# Nanobody mutations at the interface with UPF0102 protein A2621_00360

The target is UPF0102 protein A2621_00360 from Alphaproteobacteria.

Target sequence: MKTDKSQRGTLSYKKGLWAEEWGALVLRLKGHRILEKRYKTPGGEIDLITETLDHIVFVEVKARATLSEAAYALTPKQKSRLHTAALYYLQRNPSVKKCRFDVLLVKPGSFPVHLKNILWNE

Starting nanobody, numbered sequentially along the chain: QVQLQESGGGLVQPGGSLRLSCAASGSTFRIEAMGWYRQVPGKERELVATIDSRGDTYFADSARGRFTISRGNAKNTVYLQMNNLKPEDTAVYYCWSVAGGGEWLSTWGQGTQVTVSS

Predicted structure:
Amino acid sequence: MKTDKSQRGTLSYKKGLWAEEWGALVLRLKGHRILEKRYKTPGGEIDLITETLDHIVFVEVKARATLSEAAYALTPKQKSRLHTAALYYLQRNPSVKKCRFDVLLVKPGSFPVHLKNILWNE
Amino acid sequence: QVQLQESGGGLVQPGGSLRLSCAASGSTFRIEAMGWYRQVPGKERELVATIDSRGDTYFADSARGRFTISRGNAKNTVYLQMNNLKPEDTAVYYCWSVAGGGEWLSTWGQGTQVTVSS
């Protein structure tokens, strides 16, 4: 498996393409409808935007060798970019549904770990 | 829950100006963004302008350069100054906001009519 080779000599591991497609499939199985993939904005990018009966969900997909919660940690900068990109989306796609921010940790051959509602009012 | 109250719409001649106001109340969380959308009968509601909690603004192409948006710090109020109005600006203008702590919710105002008569 190439994901445990962190040496840049094996370069070109592109988390987004493989991990995003696996993440999208898993979320579909969990009842999500995929609205956007790799939604780019001037202030940030969102890996997946999905919809459930109750929510619009902004999802960051992280490919990791382990599925521990520590491996998914978003830096303040990553959180800010996600926050900004979500506002950009909602300004153009307003919804009566609640919005939520999730992280999906993926590892080849394993079911992803889905961390819901990862932005907190601190 | 957030409630939005709009004012300032009306009838104006082409080339004229109007200032729309929207006040938000009832929010227990910071309002992340506010703004204005508009709708012409038979068409989908479209973005006009928004401003977020940091003061960053966004404008649709049709509004850029003619409209300005600002936010009252103390009142959770948004203002849309519309200058050089054209007949194609005729629409119902809706205030919009998004607020929340862990989960966000969008809210719409009731709408205010802007009519630019030729």
């Amino acid at each position: 498996m190439k994901t445990d080779k962190s040496q840049r000599g094996t370069l070109s591991y592109k988390k987004g393409l493989w991990a995003e497609e696996w993440g999208a499939l898993v979320l579909r199985l969990k009842g999500h409808r995929i609205l956007e993939k790799r939604y780019k904005t001037p202030g940030g990018e969102i890996d997946l935007i999905t919809e459930t009966l109750d929510h619009i969900v902004f999802v960051e997909v992280k490919a990791r060798a382990t599925l521990s919660e520590a491996a998914y940690a978003l830096t303040p900068k990553q959180k800010s970019r996600l926050h900004t990109a979500a506002l950009y989306y909602l300004q153009r796609n307003p919804s009566v549904k609640k919005c939520r921010f999730d992280v999906l940790l993926v590892k080849p051959g394993s079911f992803p770990v889905h961390l819901k509602n990862i932005l907190w009012n601190e | 829950q957030v409630q939005l109250q709009e004012s300032g719409g009306g009838l104006v001649q082409p080339g004229g100006s109007l200032r729309l106001s929207c006040a938000a109340s009832g929010s227990t969380f910071r309002i992340e963004a506010m703004g204005w959308y508009r709708q012409v009968p038979g068409k989908e509601r479209e973005l006009v302008a928004t401003i977020d909690s940091r003061g960053d603004t966004y404008f649709a192409d049709s509004a850029r350069g003619r409209f300005t948006i600002s936010r009252g710090n103390a009142k959770n109020t948004v203002y849309l100054q519309m200058n050089n109005l054209k007949p194609e600006d005729t629409a119902v203008y809706y205030c919009w906001s998004v607020a929340g702590g862990g989960e966000w919710l969008s809210t719409w105002g009731q709408g205010t009519q802007v009519t630019v008569s030729s």

All structures and outcomes here come from computation, with no laboratory measurement behind them.

## CDR1 and CDR2 against the target helix

Our model suggests that A33M/Y58D enhances recognition of the target relative to the starting nanobody. In CDR1, A33 only grazes target L87, whereas the longer M33 packs against it. In CDR2, Y58 lies against target R92, and D58 replaces that contact with a salt bridge to R92 and packing on target Q91. Better cover for an exposed leucine and a complementary charge are both plausible benefits, but this candidate cannot separate them. Both mutations are carried into the running best.

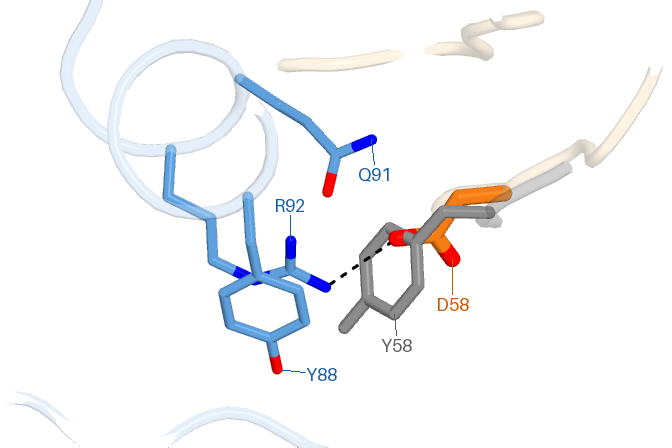
Y58D with target Y88, Q91 and R92, showing the old side chain in gray, the new one in orange and target residues in blue. Each close-up shows one of several predicted models, with close polar atoms joined by dashes; the text counts only contacts that most of the models share.

The next candidate, E32L/M33L, is predicted to be indistinguishable from the running best. L32 keeps the packing of E32 on target L87 but cannot form its hydrogen bond to target H83. L33 rests on L87, as methionine does, and also reaches target Q91, while binder D58 loses its packing there. Aliphatic side chains appear acceptable at both CDR1 positions, although a gain at one could mask a loss at the other. Neither mutation is kept.

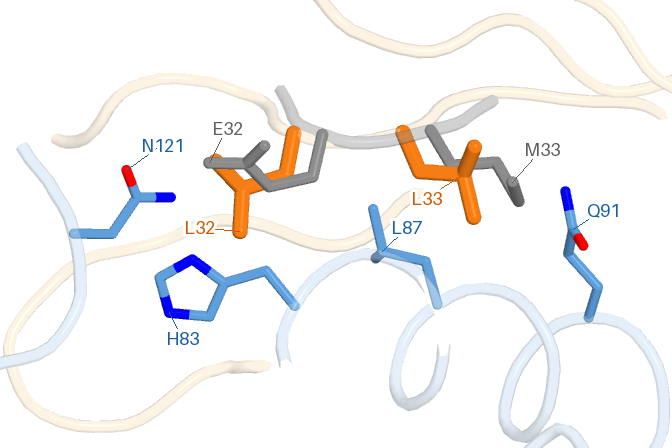
E32L/M33L with target H83, L87, Q91 and N121.

## CDR3 and the hydrophobic patch

Variant G100R shows a computed loss in affinity. Binder G100, in CDR3, has no stable contact with the target, and arginine merely brushes target H83 and L119. Elsewhere, binder V98 gains packing on target L87 and binder W104 on target C99, so the contacts do not explain the loss. The loop may need the flexibility of glycine, or the buried edge of the interface may suit a bulky cation poorly. G100 stays.

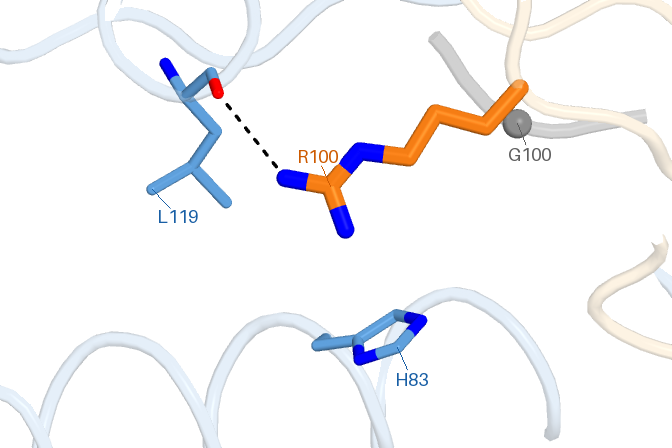
G100R with target H83 and L119.

With F29Y/W104F, the predicted hold on the target loosens sharply. The candidate yields no reliable bound structure, so its new contacts cannot be read. In the running best, F29 of CDR1 makes no lasting contact. W104 of CDR3, by contrast, packs against target H83, A86, L87 and L90 in a helix and F101 in a strand, and its backbone hydrogen bonds to that of target C99. Shrinking this ring is the likelier cause, though the pair does not establish it. The candidate is dropped.

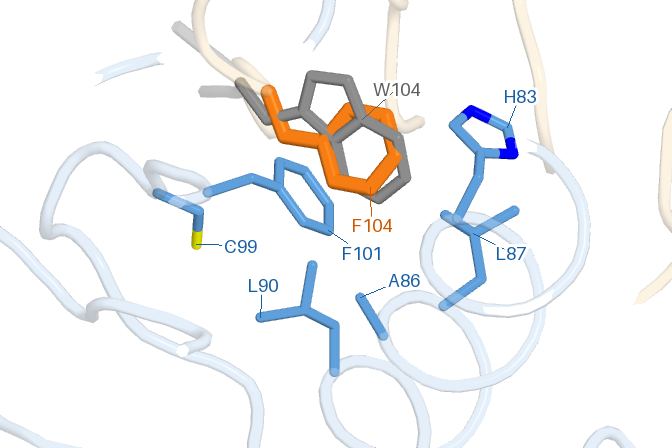
W104F with target H83, A86, L87, L90, C99 and F101.

Following G101Y/W104F, the modelled complex is far less stable. F104 keeps the backbone bond to target C99 and packs on target H83, L87, C99 and F101, but it no longer reaches A86 or L90. Y101 replaces a CDR3 glycine that has no steady partner and only skims target E122. Binder V98 gains packing on L87, and binder E103 loses its packing on target H55. The shared W104F suggests that phenylalanine underfills the hydrophobic patch, although a contribution from G101Y remains possible. Neither mutation is kept.

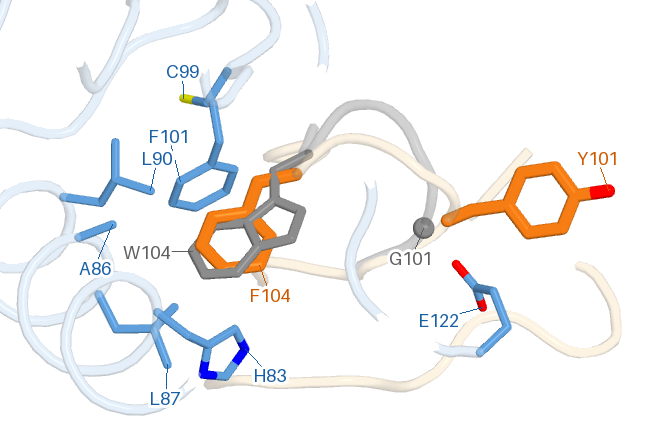
G101Y/W104F with target H83, A86, L87, L90, C99, F101 and E122.

## The margins of CDR3

Our model suggests that G102N does not affect recognition of the target. Glycine and asparagine at this CDR3 position both make only glancing contact with target N117 and W120. There appears to be room for a small polar side chain, but the amide finds no firm partner. G102 is retained.

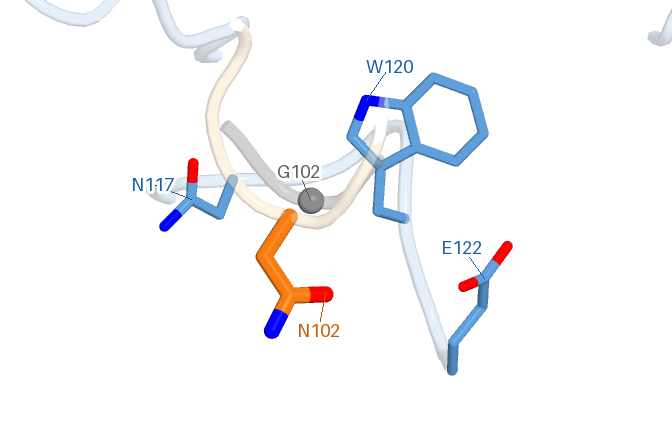
G102N with target N117, W120 and E122.

S106N is likewise predicted to bind about as tightly as the running best. S106, late in CDR3, hydrogen bonds to the backbone of target S95, and asparagine bonds to the backbone of target K97 in the same loop instead. Framework residue W108 picks up a bond to the S95 backbone, while binder D58 loses its packing on target Q91. The result resembles an even exchange of polar contacts, and the mutation is not adopted.

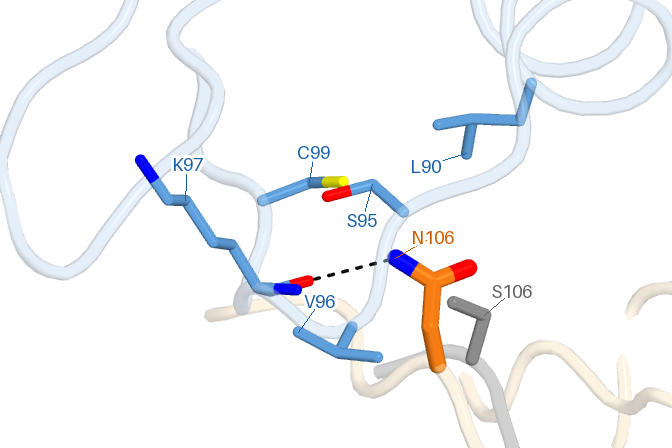
S106N with target L90, S95, V96, K97 and C99.

## CDR2 and the adjoining CDR1 positions

Variant F29W/D58E shows no change in computed affinity. Tryptophan at binder position 29 is no more engaged with the target than phenylalanine. E58 reproduces both the packing of D58 on target Q91 and its salt bridge with target R92, so this site seems to accept either length of acidic side chain. Binder W96 loses its packing on Q91 without evident cost. The running best stands.

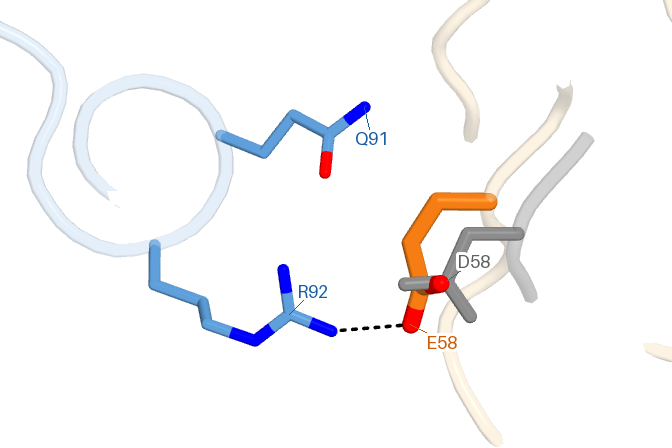
D58E with target Q91 and R92.

With F29V/R54L, the predicted hold on the target is unchanged. V29 has no consistent contact either. In CDR2, R54 hydrogen bonds to target T84 in the starting design but only grazes it in the running best, and leucine gives up even that. Binder D58 again loses its packing on target Q91. Both mutated positions appear peripheral, and neither change is kept.

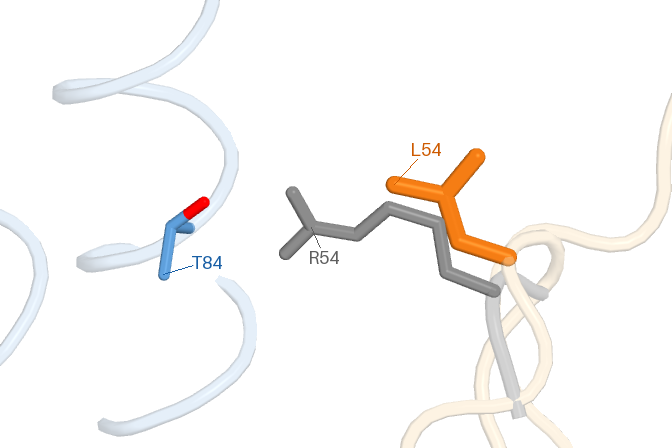
R54L with target T84.

Following M33Q/D58N, the modelled complex is less stable. Q33 still packs on target L87 and also reaches target Q91, but it sets a polar amide against the leucine. N58 hydrogen bonds to Q91, giving up the packing of D58 on that residue and the salt bridge with target R92. A poorer hydrophobic match at position 33, the lost contacts at position 58, or both could account for the decline. M33 and D58 stay.

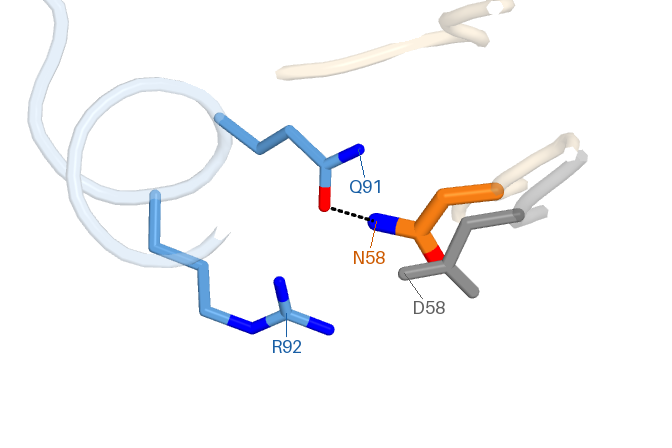
D58N with target Q91 and R92.

Our model suggests that F29L leaves recognition of the target as it is. Neither phenylalanine nor leucine makes a steady contact, and the hydrogen bond from binder S106 to the backbone of target S95 disappears without a detectable penalty. Together with the tryptophan and valine candidates, this marks position 29 as tolerant and points further to W104F as the problem in F29Y/W104F. F29 is retained.

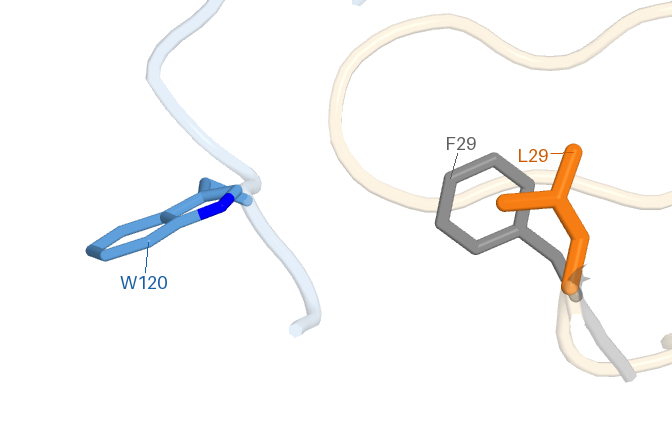
F29L with target W120.

## The target strands and the Q91 region

E103R/W104F is predicted to bind far more weakly than the running best, and no dependable complex emerges. E103 of CDR3 normally hydrogen bonds to target H55 and packs against H55 and K98, both in strands. Arginine would put a positive charge beside that lysine, while phenylalanine would shrink the ring that fills the hydrophobic patch. Because the other W104F candidates also fall steeply, this result says little about the charge reversal by itself. Both mutations are discarded.

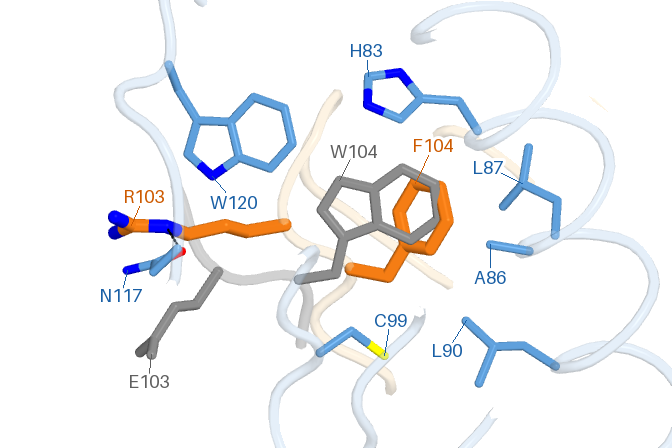
E103R/W104F with target H83, A86, L87, L90, C99, N117 and W120.

Variant R54P leaves the computed affinity unchanged. Proline removes the faint contact between binder R54 and target T84 and adds none of its own. That even a backbone-restricting residue is tolerated supports the view that this CDR2 position contributes little. R54 remains in the running best.

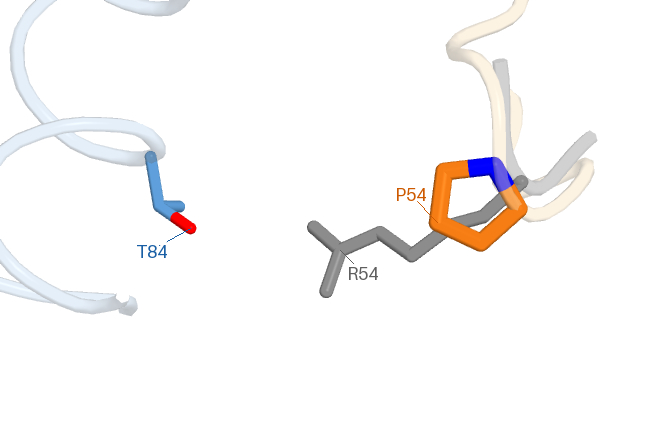
R54P with target T84.

With W96L/E103Q, the predicted hold on the target loosens greatly. W96, at the base of CDR3, packs on target L90 and Q91, whereas leucine reaches neither and only brushes target P94. Q103 preserves the hydrogen bond and packing with target H55 but trades contact with target K98 for N117. Binder D58 also loses its packing on Q91. The smaller residue at 96 may leave a gap over the helix, and the neutral one at 103 may be less attracted to the lysine, but their shares are unresolved. The candidate is dropped.

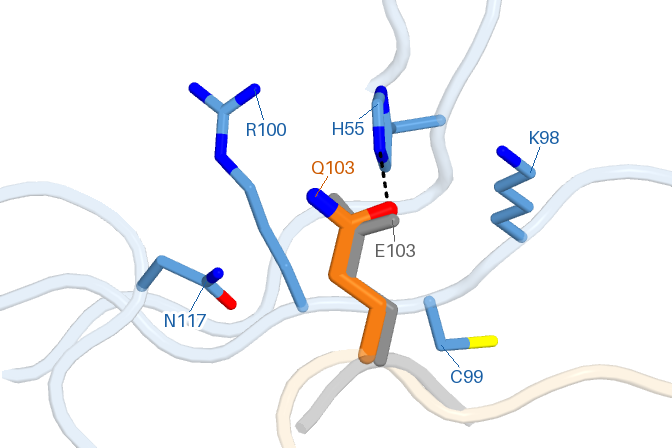
E103Q with target H55, K98, C99, R100 and N117.

Following T50R/G102P, the modelled complex is much less stable, and no trustworthy arrangement of the two chains is found. T50 of CDR2 hydrogen bonds to target Q91 and packs against it, a close fit that arginine could crowd. G102 lightly touches target N117 and W120. Although it tolerates asparagine, proline could distort the loop just ahead of binder E103 and W104. Either explanation is tentative, and neither mutation is kept.

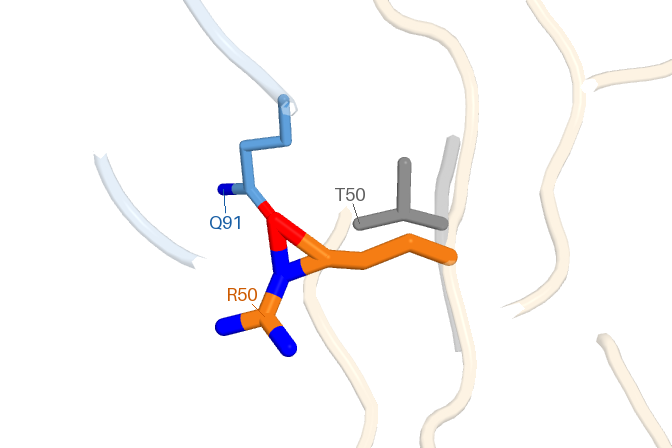
T50R with target Q91.

Our model suggests that E32L/D58Y enhances recognition of the target. L32 keeps the packing on target L87 and gives up the hydrogen bond to target H83. The restored Y58 packs on target Q91 and R92 in place of the salt bridge, which is evidently dispensable. Leucine may suit the nonpolar surface of L87 better than glutamate, and tyrosine offers the helix a broad ring. Since E32L is neutral when paired with M33L, the benefit may depend on M33 or come from Y58. Both mutations enter the running best, which now differs from the start by E32L/A33M.

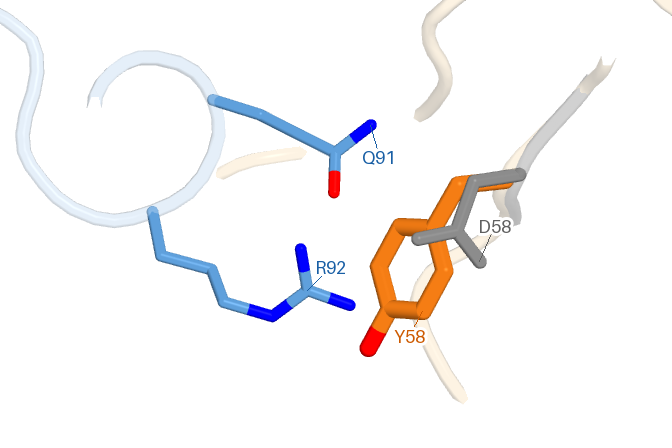
D58Y with target Q91 and R92.

## CDR3 along the target S95–K98 segment

E103L/S106D is predicted to bind far more weakly than the new running best and gives no reliable bound structure. In that running best, E103 hydrogen bonds to target H55, packs on H55 and K98, and forms a salt bridge with K98. Leucine can supply neither polar interaction. S106 bonds to the backbone of target S95, and aspartate, lacking the hydroxyl donor, could be repelled by backbone carbonyls there. Either mutation may be responsible, and both are discarded.

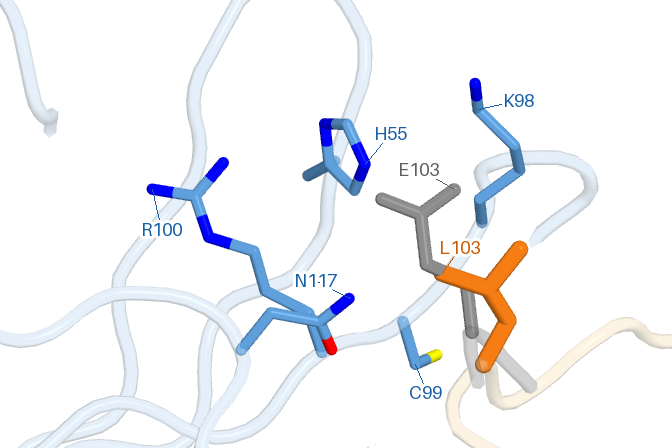
E103L, laid onto the pose of the earlier design, with target H55, K98, C99, R100 and N117.

Variant S106Q shows a computed gain in affinity. Glutamine keeps the bond to the backbone of target S95, adds hydrogen bonds to the S95 side chain and the target K97 backbone, and packs on target S95 and C99. Binder L105 gains packing on target K98, and W108 gains a bond to the S95 backbone. Binder Y58 loses its packing on target R92, and E103 loses its packing on K98 while keeping the salt bridge. This single mutation accounts for the gain, probably because glutamine spans partners that the shorter serine and asparagine reach only separately. It is carried forward.

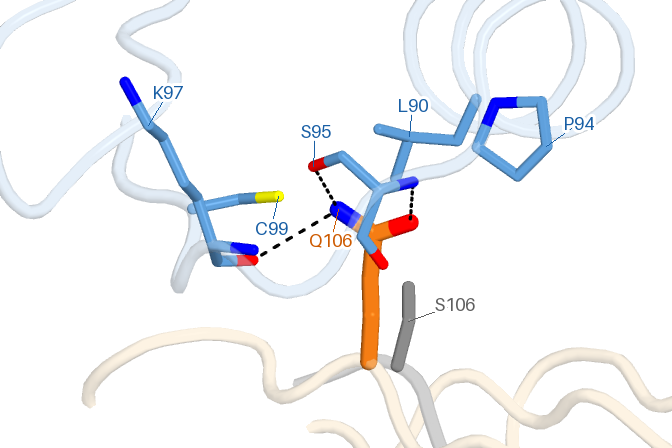
S106Q with target L90, P94, S95, K97 and C99.

## What the target favors in a binder

The best design overall carries E32L/A33M/S106Q. It is predicted to bind far better than the starting nanobody, with a confidently modelled interface.

Final sequence: QVQLQESGGGLVQPGGSLRLSCAASGSTFRILMMGWYRQVPGKERELVATIDSRGDTYFADSARGRFTISRGNAKNTVYLQMNNLKPEDTAVYYCWSVAGGGEWLQTWGQGTQVTVSS

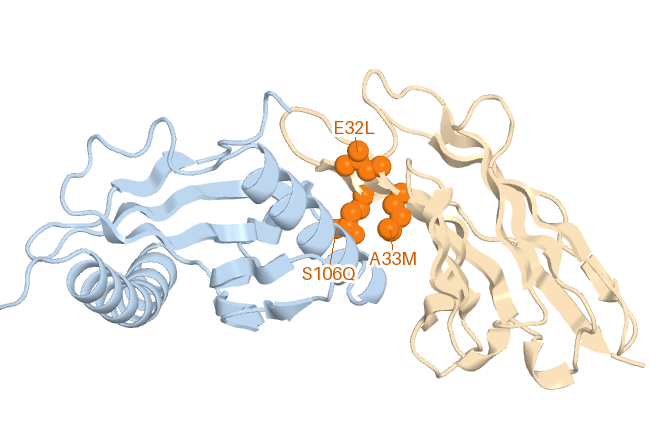
The final complex, with the target in pale blue, the binder in pale orange and the side chains that differ from the start as orange spheres.

The predictions favor broad hydrophobic cover of the target helix around L87 and L90. Binder W104 is central, bridging that helix and the strand residues C99 and F101, with W96 and V98 alongside and nonpolar L32 and M33 on L87. Around target Q91, the favored design keeps the compact hydrogen-bonding T50 and aromatic Y58, supported by framework Y37 and L47. A salt bridge to target R92 is not required.

On the polar side, the predictions favor an acidic residue at binder position 103, facing target H55 and K98, and a long neutral amide at 106 to bond with target S95 and K97. Binder positions 29 and 54 are tolerant, but no predicted gain comes from varying them.

The predictions argue against arginine at binder position 100. They also disfavor smaller side chains at 104 or 96, loss of the acid at 103, and the pairs T50R/G102P and M33Q/D58N, although these mutations are tested only in combination, with the evidence most consistent against W104F.